# Substitutions in a minibinder against VacJ

The target was the bacterial protein VacJ.

Target sequence: MDSINRQVAVIKPKDPYIKWINSLPGTTDPVSIDELQDDCTAILLPHFDTEQESMNFLKKNFRSIFENELFGWHTDEKDWPKKLSFRLFQEWFEIELHTEVIDFGKGSITIEKY

Starting minibinder: MATFEDFREAVEEGDFEEALEILIELARGGGPAGFQPLVYLAEEYGAEEALELIDSAIERVRERVEERPTRVGRALLKVLKRLKKRVLKRYFEQ

A model of the two together, with the target as the first chain:
């Protein structure tokens, strides 16, 4: 097992995100918060000495994270929130930070660019 | 513009290839819209049929993204994988 030079932020859906999903065109079977929180997005980020530094990193990079979550449900940007801000991001998601990440996988981590 | 009724007609005619493309198009236009066809297929033809169709859609879109990486194509792949998880949870969960 290997310790890696990263920590993790788990992006946990909150009610505004779920309400947005369930308001999208063609929704006939609403999604529940439990269903969404079963498999949250995990974001790897560099180690920092303080939680505040970690949050500042996320604040500088939140747009890509937010867009990734929105794209996972709806690619038509006209139905997205008009302006994506870090304040809105924090209203729609809880950021759960964890500092220890241990790789039990065998072989090298493979990377696929998006 | 593909609709759920188009999907239903394709399935009822046994046109699996057309049904698959309609599912992909519905998922592309609005991710949640792709779940209704899968629910219909699972309820009328069996959960395994829905799982096979969504797996085929994921494979086809994966191949398209490998040939031509695009933001929309990658998002569609993510939508389809989420739809599969919903099918598994609803029809195959313990």
């Amino acid at each position: 097992m290997d310790s890696i030079n990263r920590q993790v932020a788990v992006i946990k859906p909150k009610d505004p995100y779920i309400k947005w999903i369930n308001s999208l065109p063609g929704t006939t079977d609403p999604v529940s918060i439990d269903e969404l929180q079963d498999d949250c997005t995990a974001i790897l980020l560099p180690h920092f000495d303080t939680e505040q530094e970690s949050m500042n990193f996320l604040k500088k990079n939140f747009r890509s994270i937010f867009e990734n979550e929105l794209f996972g449900w709806h690619t038509d940007e006209k139905d997205w929130p008009k302006k994506l801000s870090f304040r809105l991001f924090q209203e729609w998601f809880e950021i759960e930070l964890h500092t220890e990440v241990i790789d039990f996988g065998k072989g090298s981590i493979t990377i696929e660019k998006y | 513009m593909a609709t759920f009724e188009d999907f239903r007609e394709a399935v009822e005619e046994g046109d699996f290839e057309e049904a698959l493309e309609i599912l992909i198009e519905l998922a592309r236009g609005g991710g949640p819209a792709g779940f209704q066809p899968l629910v219909y297929l699972a309820e009328e033809y069996g959960a395994e049929e829905a799982l096979e169709l969504i797996d085929s859609a994921i494979e086809r879109v994966r191949e398209r993204v490998e040939e031509r990486p695009t933001r929309v194509g990658r998002a569609l792949l993510k939508v389809l994988k989420r739809l599969k998880k919903r099918v598994l949870k609803r029809y195959f969960e313990q």

None of these binders was made or assayed, and every structure and binding effect described is a computed prediction.

## 1. Q36Y/P37S

Q36Y/P37S — predicted call: far worse than the starting design. Both positions lay in binder helix 3, where Gln36 had only grazed target Thr28 and Pro37 had made no lasting contact. The variant could not be placed reliably on the target, and such sparse original contacts did not explain the loss.

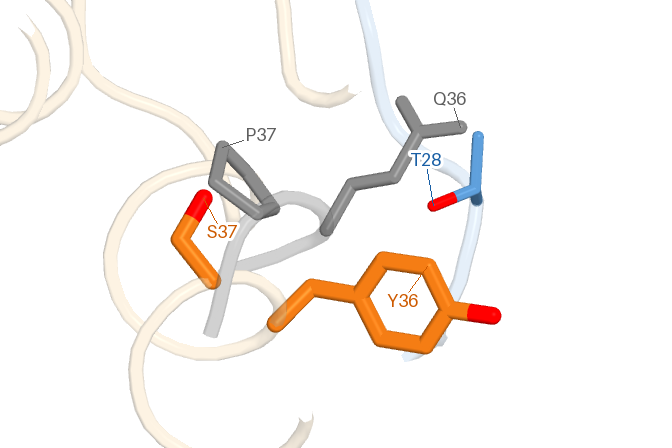
Q36Y/P37S is shown near target Thr28, with old side chains in gray, new ones in orange and target residues in blue. These views use one predicted model apiece and draw its polar contacts as dashes; the text follows the consensus of the predictions, so the two can differ.

## 2. F35Y/A75L/R86W

Next to the incumbent, still the starting design, the F35Y/A75L/R86W variant was predicted to bind far worse. Binder Phe35 had rested against target Asp29, and binder Ala75, in helix 5, against target Phe71. Binder Arg86 had formed a salt bridge with target Glu35 and a hydrogen bond to the target's Asp29 backbone. No dependable complex emerged, possibly because the bulkier side chains crowded the interface.

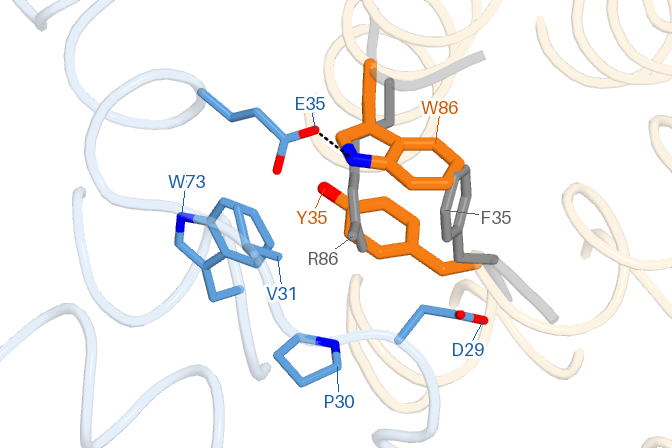
R86W and F35Y are shown with target Asp29, Pro30, Val31, Glu35 and Trp73.

## 3. P32R/R86K

Predicted binding by the P32R/R86K variant trailed that of the incumbent by a wide margin, and its placement was uncertain. Binder Pro32, near the start of helix 3, had nestled among target Leu24, Thr27 and Trp73. A long, charged arginine may have suited that largely nonpolar site poorly. Lysine kept the charge at binder position 86, but its effect could not be separated.

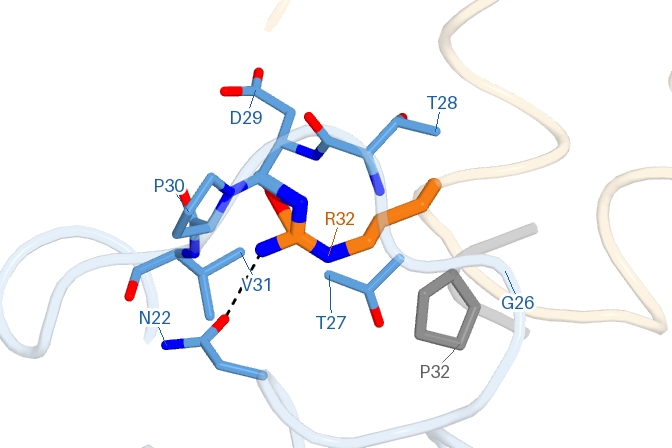
P32R is shown with target Asn22 and the loop from Gly26 to Val31.

## 4. R71H/A75R/R82D

The R71H/A75R/R82D variant was scored against the incumbent, and its predicted binding was judged far worse. In binder helix 5, Arg71 and Ala75 had both leaned on target Phe71. Binder Arg82 had paired with target Glu69, hydrogen-bonded to the target's Gly72 backbone and lain against its Trp73. No trustworthy binding mode was found. Aspartate at position 82 may have turned attraction to an acidic surface into repulsion, although it was not tested alone.

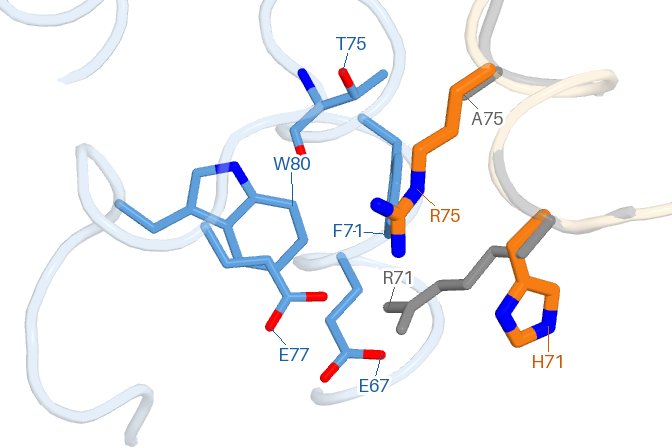
R71H and A75R are shown with target Glu67, Phe71, Thr75, Glu77 and Trp80, with the variant laid onto the earlier design's pose.

## 5. R28N/K78H/R86V

For R28N/K78H/R86V, the model expected binding to rise, and this variant became the incumbent. Binder Arg28 in helix 2 and Lys78 in helix 5 had only skimmed the target, and their replacements made no persistent contact. At binder position 86, valine gave up arginine's polar bonds and instead lay against target Val31 and Glu35.

Elsewhere, binder Gly29 gained a backbone-to-backbone hydrogen bond with target Thr75, binder Phe35 reached target Val31, and binder Gln36 hydrogen-bonded to target Thr28. A compact nonpolar side chain at position 86 may have allowed closer seating, but the gain belonged to the three substitutions together.

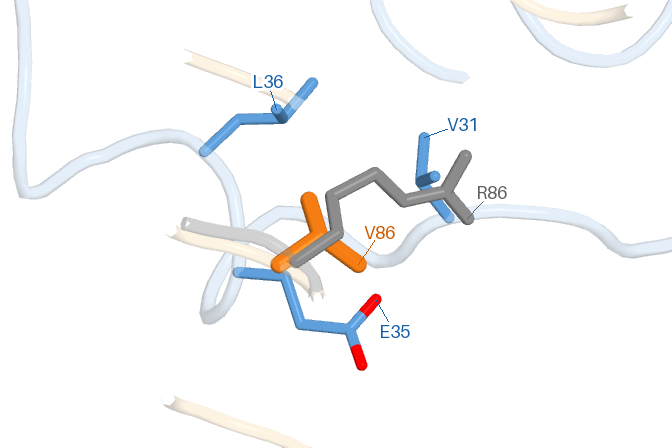
R86V is shown with target Val31, Glu35 and Leu36, with the old binder laid onto the new pose.

## 6. G30I/P32A/A75H

G30I/P32A/A75H — predicted call: worse. Gly30, in the binder loop before helix 3, had brushed target Trp73 and His74, whereas isoleucine pressed against target Leu24, Pro25 and His74. Binder Ala32 kept proline's contacts with target Thr27 and Trp73 but not with Leu24. Binder His75 touched target Phe71 and Gly72 and hydrogen-bonded to the Phe71 backbone, while binder Gly29 gained a hydrogen bond to target His74. These mostly added contacts did not account for the decline.

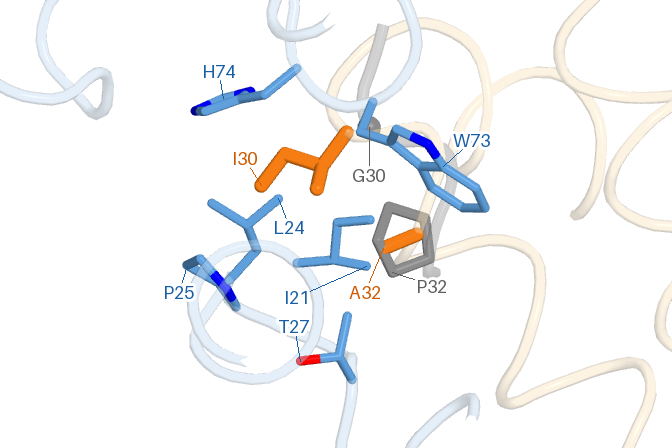
P32A and G30I are shown with target Ile21, Leu24, Pro25, Thr27, Trp73 and His74.

## 7. V79F/R82H/R90N

Next to the incumbent, the V79F/R82H/R90N variant was expected to bind far worse, and it found no reliable position on the target. In helix 5, binder Val79 had contacted target Trp73. Binder Arg82 had engaged target Glu69, Thr41 and the Asp39 backbone, and binder Arg90 had engaged target Glu35 and the Pro30 backbone. Shorter, largely neutral replacements probably could not sustain the arginines' salt bridges, and phenylalanine may have added crowding.

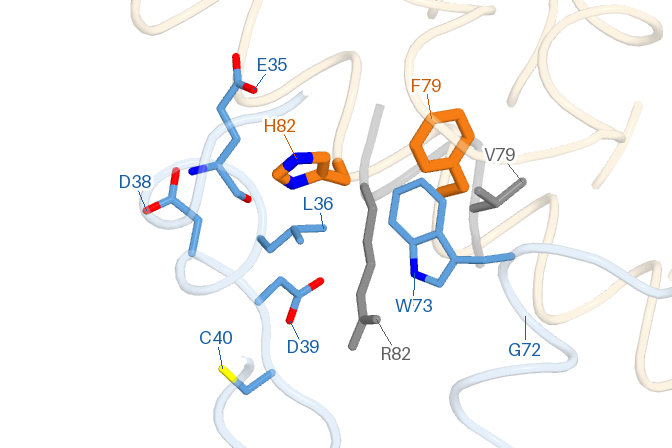
R82H and V79F are shown with target Glu35, Leu36, Asp38, Asp39, Cys40, Gly72 and Trp73.

## 8. Y40D/A75H

Modelled binding by the Y40D/A75H variant trailed that of the incumbent. Binder position 40, in helix 3, made no sustained target contact with either side chain, and binder His75 met target Phe71 as alanine had. However, binder Val72 lost target Phe71, binder Val79 lost target Trp73, and binder Arg82 lost its bond to the target's Asp39 backbone. Exchanging an aromatic ring for a negative charge may have disturbed the binder indirectly.

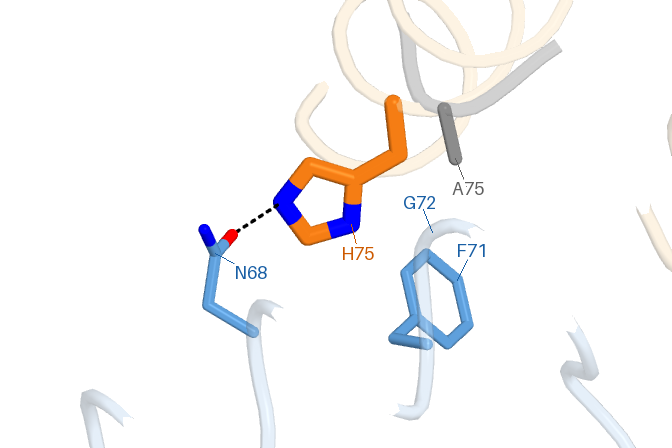
A75H is shown with target Asn68, Phe71 and Gly72.

## 9. F35I/L83V/K89H

When the F35I/L83V/K89H variant was scored against the incumbent, its computed binding was judged worse. Binder Ile35 kept target Asp29 but lost Val31, and binder Val83, in helix 5, no longer reached target Trp73 as leucine had. Binder His89 stayed against target Asp34 and Glu35, but offered Asp38 a hydrogen bond in place of lysine's salt bridge.

Binder Gly29 also lost its backbone bond to target Thr75, and binder Val72 and Val79 left target Phe71 and Trp73, respectively. Reduced reach and charge plausibly loosened the interface.

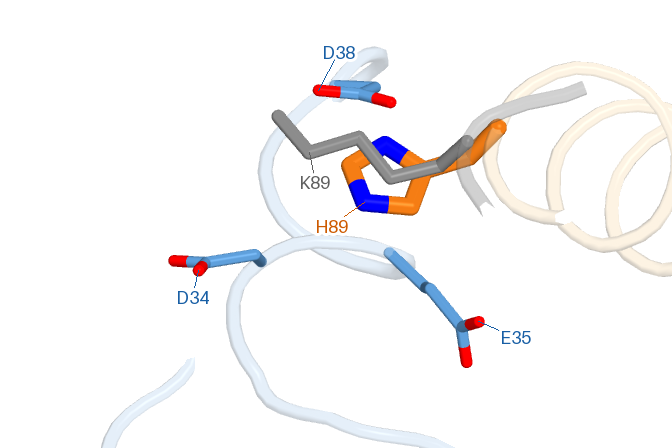
K89H is shown with target Asp34, Glu35 and Asp38.

## 10. P32A/A75H

For P32A/A75H, the model expected binding to rise, and the pair was carried forward in the new incumbent. Binder Ala32 traded proline's packing against target Leu24, Thr27 and Trp73 for a backbone-to-backbone hydrogen bond with Trp73. Unlike proline, alanine has a backbone NH to donate, which may have helped. Binder His75 stayed against target Phe71.

Binder Gly31 gained a backbone bond with target Gly72, binder Arg74 reached target Glu112, and binder Arg82 formed a salt bridge with target Asp39. In exchange, binder Phe35, Gln36 and Arg71 left target Asp29, Thr28 and Phe71, respectively. Variant 6 differed from this one only by G30I, which identified that substitution as its liability.

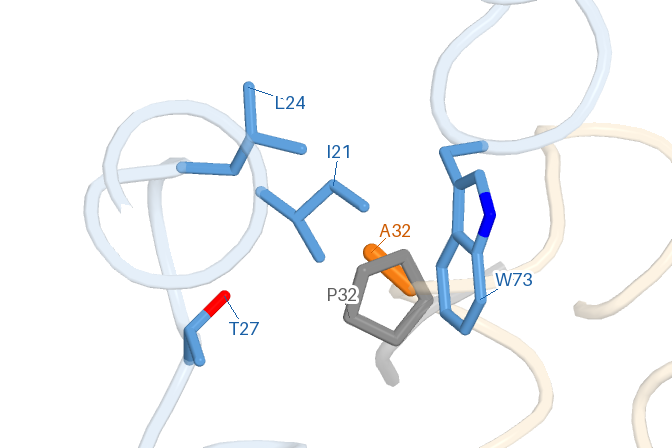
P32A is shown with target Ile21, Leu24, Thr27 and Trp73.

## 11. G30I/Y40D

G30I/Y40D — predicted call: far worse. Binder Gly30 had lain lightly along the target stretch from Phe71 to Thr75. Isoleucine again contacted target Leu24, Pro25 and His74, while binder Asp40 stayed clear of the target. The backbone bonds from binder Gly31 to target Gly72 and from binder Ala32 to target Trp73 disappeared, as did binder Arg74's contact with target Glu112. A branched side chain at position 30 may have held the backbones apart.

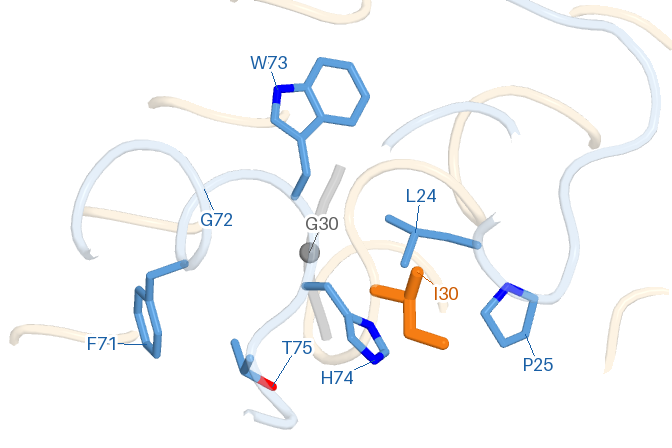
G30I is shown with target Leu24, Pro25 and Phe71 through Thr75.

## 12. Q36Y/V86R

Next to the incumbent, the Q36Y/V86R variant was predicted to bind far worse. Binder Gln36 had only grazed the target, whereas tyrosine lay against target Gly26, Thr27 and Asp29 and hydrogen-bonded to Thr27. Binder position 86 moved from target Glu35 to Trp73 without forming a salt bridge. Binder Lys89 gained packing with target Asp38, but binder Val79 and Leu83 lost target Gly72 and Trp73, respectively. The larger side chains may have displaced this helix 5 packing.

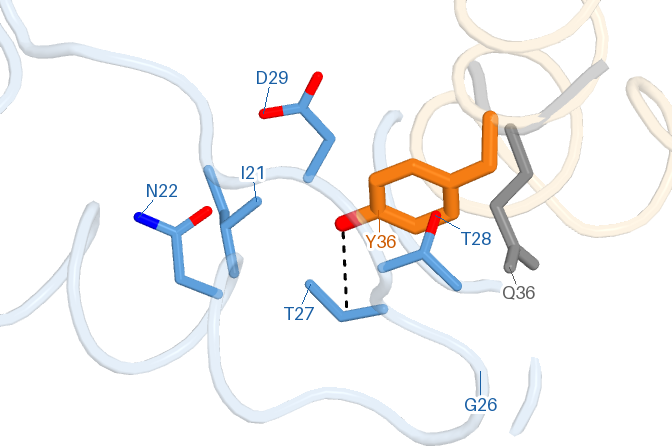
Q36Y is shown with target Ile21, Asn22 and Gly26 through Asp29.

## 13. G34A/E43R/V86R

Predicted binding by the G34A/E43R/V86R variant fell short of the incumbent's. In binder helix 3, position 34 remained out of contact, and the new Arg43 merely brushed target Asp29. Binder Arg86 again left target Glu35 for Trp73, and binder Leu83 again lost that tryptophan. The repetition suggested that arginine competed with leucine for the ring.

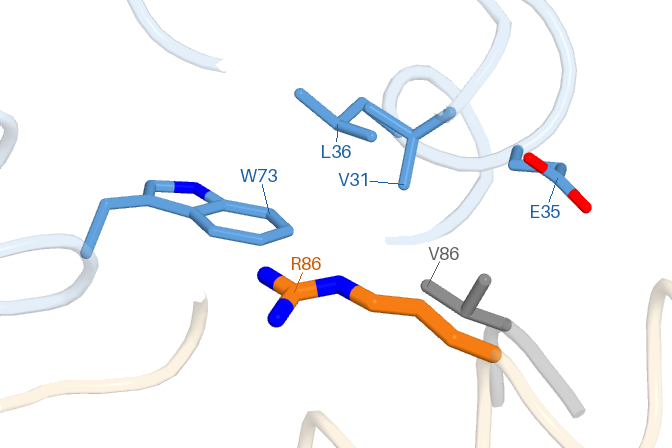
V86R is shown with target Val31, Glu35, Leu36 and Trp73.

## 14. V39L/Y40D

The V39L/Y40D variant was compared with the incumbent, and its modelled binding was judged far worse. In helix 3, binder Val39 had rested on target Asp29, but neither Leu39 nor Asp40 held a target contact. The binder shifted, its Gly29 and Gly31 losing their hydrogen bonds to target Thr75 and Gly72, while its Lys89 gained one to the target's Asp34 backbone. The recurrence of Y40D in weaker variants suggested a structural role for the tyrosine, or repulsion from the acidic target.

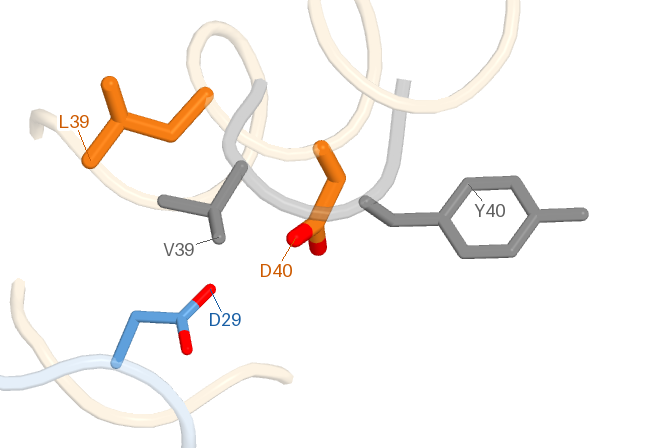
V39L and Y40D are shown near target Asp29.

## 15. A32F/V86A

For A32F/V86A, the model expected binding to fall sharply. Binder Phe32 kept the backbone bond to target Trp73 and added packing against target Ile21, Leu24, Thr27 and Trp73, while binder Arg74 reached target Tyr114. Binder Ala86 retained only a trace of valine's contact with target Glu35. Alanine may have been too small there, or phenylalanine too large at position 32, but the contacts did not explain so large a drop.

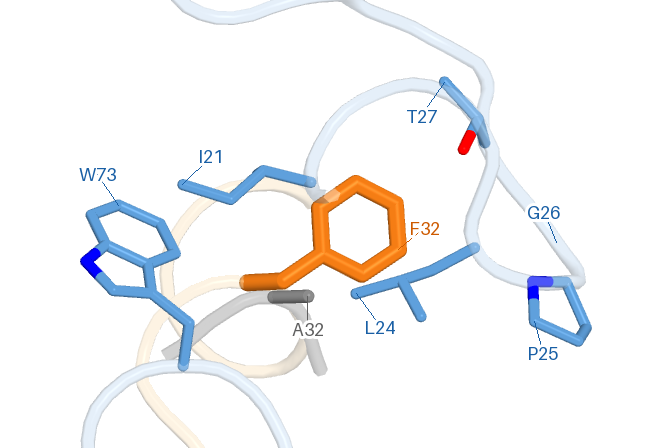
A32F is shown with target Ile21, Leu24 through Thr27, and Trp73.

## 16. G30I/V86R

G30I/V86R — predicted call: far worse. Binder Ile30 met target Leu24 and His74, and binder Arg86 recovered its original bonds to target Glu35 and the Asp29 backbone. The binder moved, bringing its Phe35, His75 and Arg82 against target Asp29, Gly72 and Trp73, respectively. However, binder Gly29 and Gly31 lost their hydrogen bonds to target Thr75 and Gly72, and the restored salt bridge apparently could not compensate.

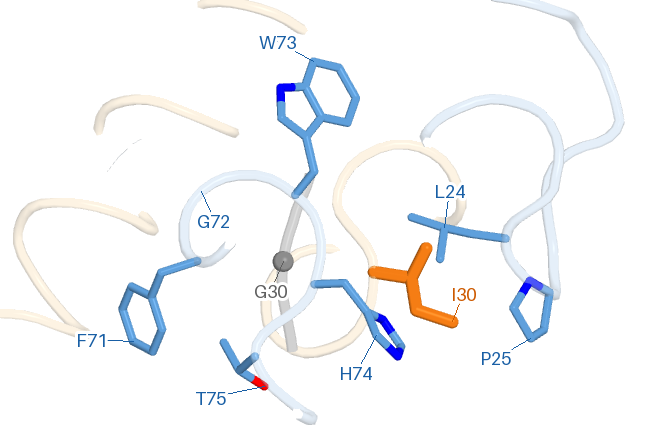
G30I is shown with target Leu24, Pro25 and Phe71 through Thr75.

## 17. G30I/P37S

Next to the incumbent, the G30I/P37S variant was expected to bind far worse. Binder Ile30 settled against target His74, and binder Ser37, like proline, stayed off the target. The backbone bond between binder Gly31 and target Gly72 was lost once more. This fitted a need for glycine's small size or flexibility at position 30, though P37S may have contributed.

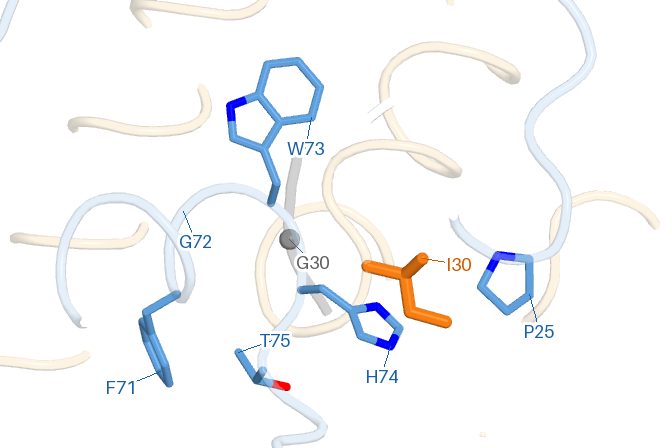
G30I is shown with target Pro25 and Phe71 through Thr75.

## 18. Y40D/H78L

Computed binding by the Y40D/H78L variant lagged far behind that of the incumbent, and no credible complex was obtained. Neither binder Tyr40 nor His78 had been in regular contact with the target. Lost contacts therefore offered no explanation, although the result again cast suspicion on Y40D.

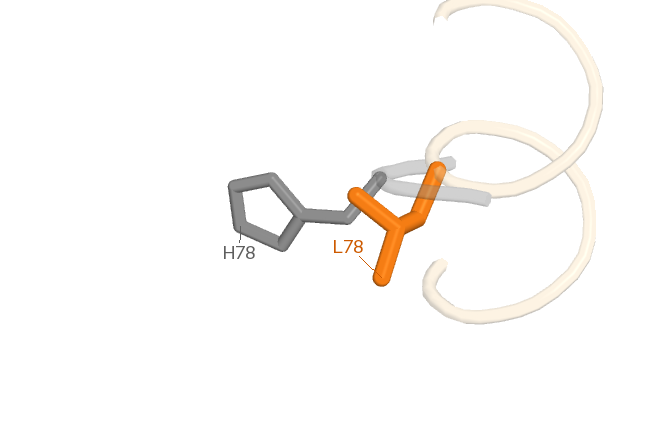
H78L is shown with the variant laid onto the earlier design's pose, with no target residue close enough to be drawn.

## 19. Q36Y/V79G

The Q36Y/V79G variant was scored against the incumbent, and its predicted binding was judged worse. Binder Tyr36 only skimmed target Gly26 and Thr28, as glutamine had. Binder Gly79 lost valine's contact with target Gly72. Removing that side chain may have left a gap and destabilized helix 5, since glycine favors helices poorly.

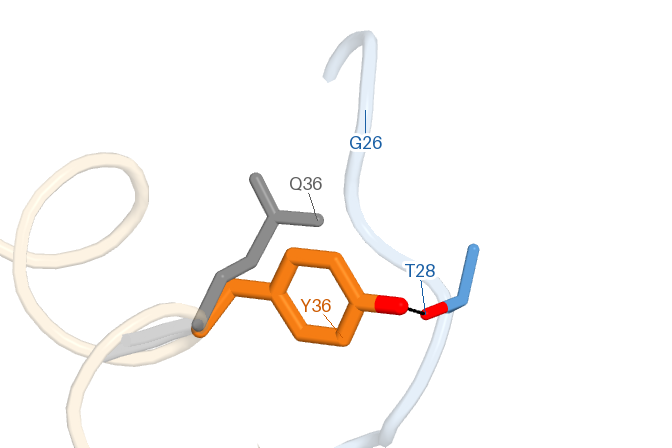
Q36Y is shown with target Gly26 and Thr28.

## The final design and the target's preferences

The best design was variant 10, carrying R28N/P32A/A75H/K78H/R86V. It was predicted to bind far better than the starting design, with a confidently modelled interface.

Final sequence: MATFEDFREAVEEGDFEEALEILIELANGGGAAGFQPLVYLAEEYGAEEALELIDSAIERVRERVEERPTRVGRHLLHVLKRLKKVVLKRYFEQ

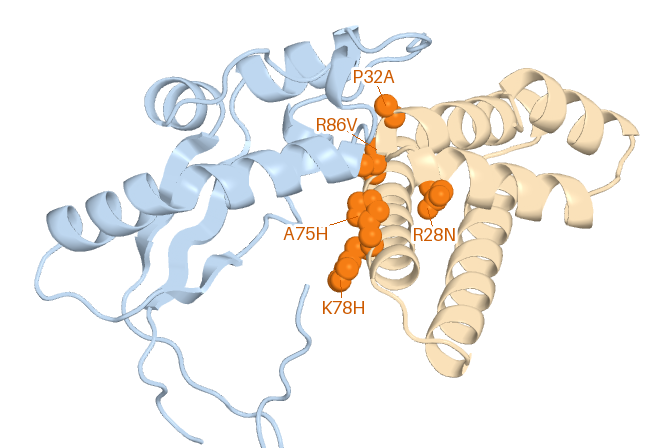
The whole final complex is shown with the target in pale blue, the binder in pale orange and the side chains that differ from the start as orange spheres.

The predictions favored close backbone pairing around the binder's turn into helix 3. Binder Gly29 bonded to target Thr75, binder Gly31 to target Gly72 and Trp73, and binder Ala32 to target Trp73. Glycine at position 30 and a small residue with a free backbone NH at position 32 appeared to suit this arrangement.

They also favored well-fitted, mostly nonpolar packing. Binder Phe35 and Val39 covered target Val31 and Asp29, while binder His75, Val79, Leu83 and Val86 met target Phe71, Gly72, Trp73 and Glu35, respectively. Variants with larger or smaller residues in place of Val86 all fared worse, though always alongside other substitutions.

Long, positively charged side chains on helix 5 matched the target's acidic surface. Binder Arg74 paired with target Glu112, binder Arg82 and Lys85 with target Asp39, binder Lys89 with target Asp38, and binder Arg90 with target Asp29 and Glu35. Binder Glu93 remained near the like-charged target Asp38, a possible weakness that was not tested.

The predictions argued most directly against isoleucine at binder position 30. With less certainty, because the substitutions came in combinations, they disfavored aspartate at 40, tyrosine at 36, bulky residues at 32, and loss of positive charge at 82, 89 or 90. Added side-chain contact was not favored when it cost the backbone hydrogen bonds or the packing against target Trp73.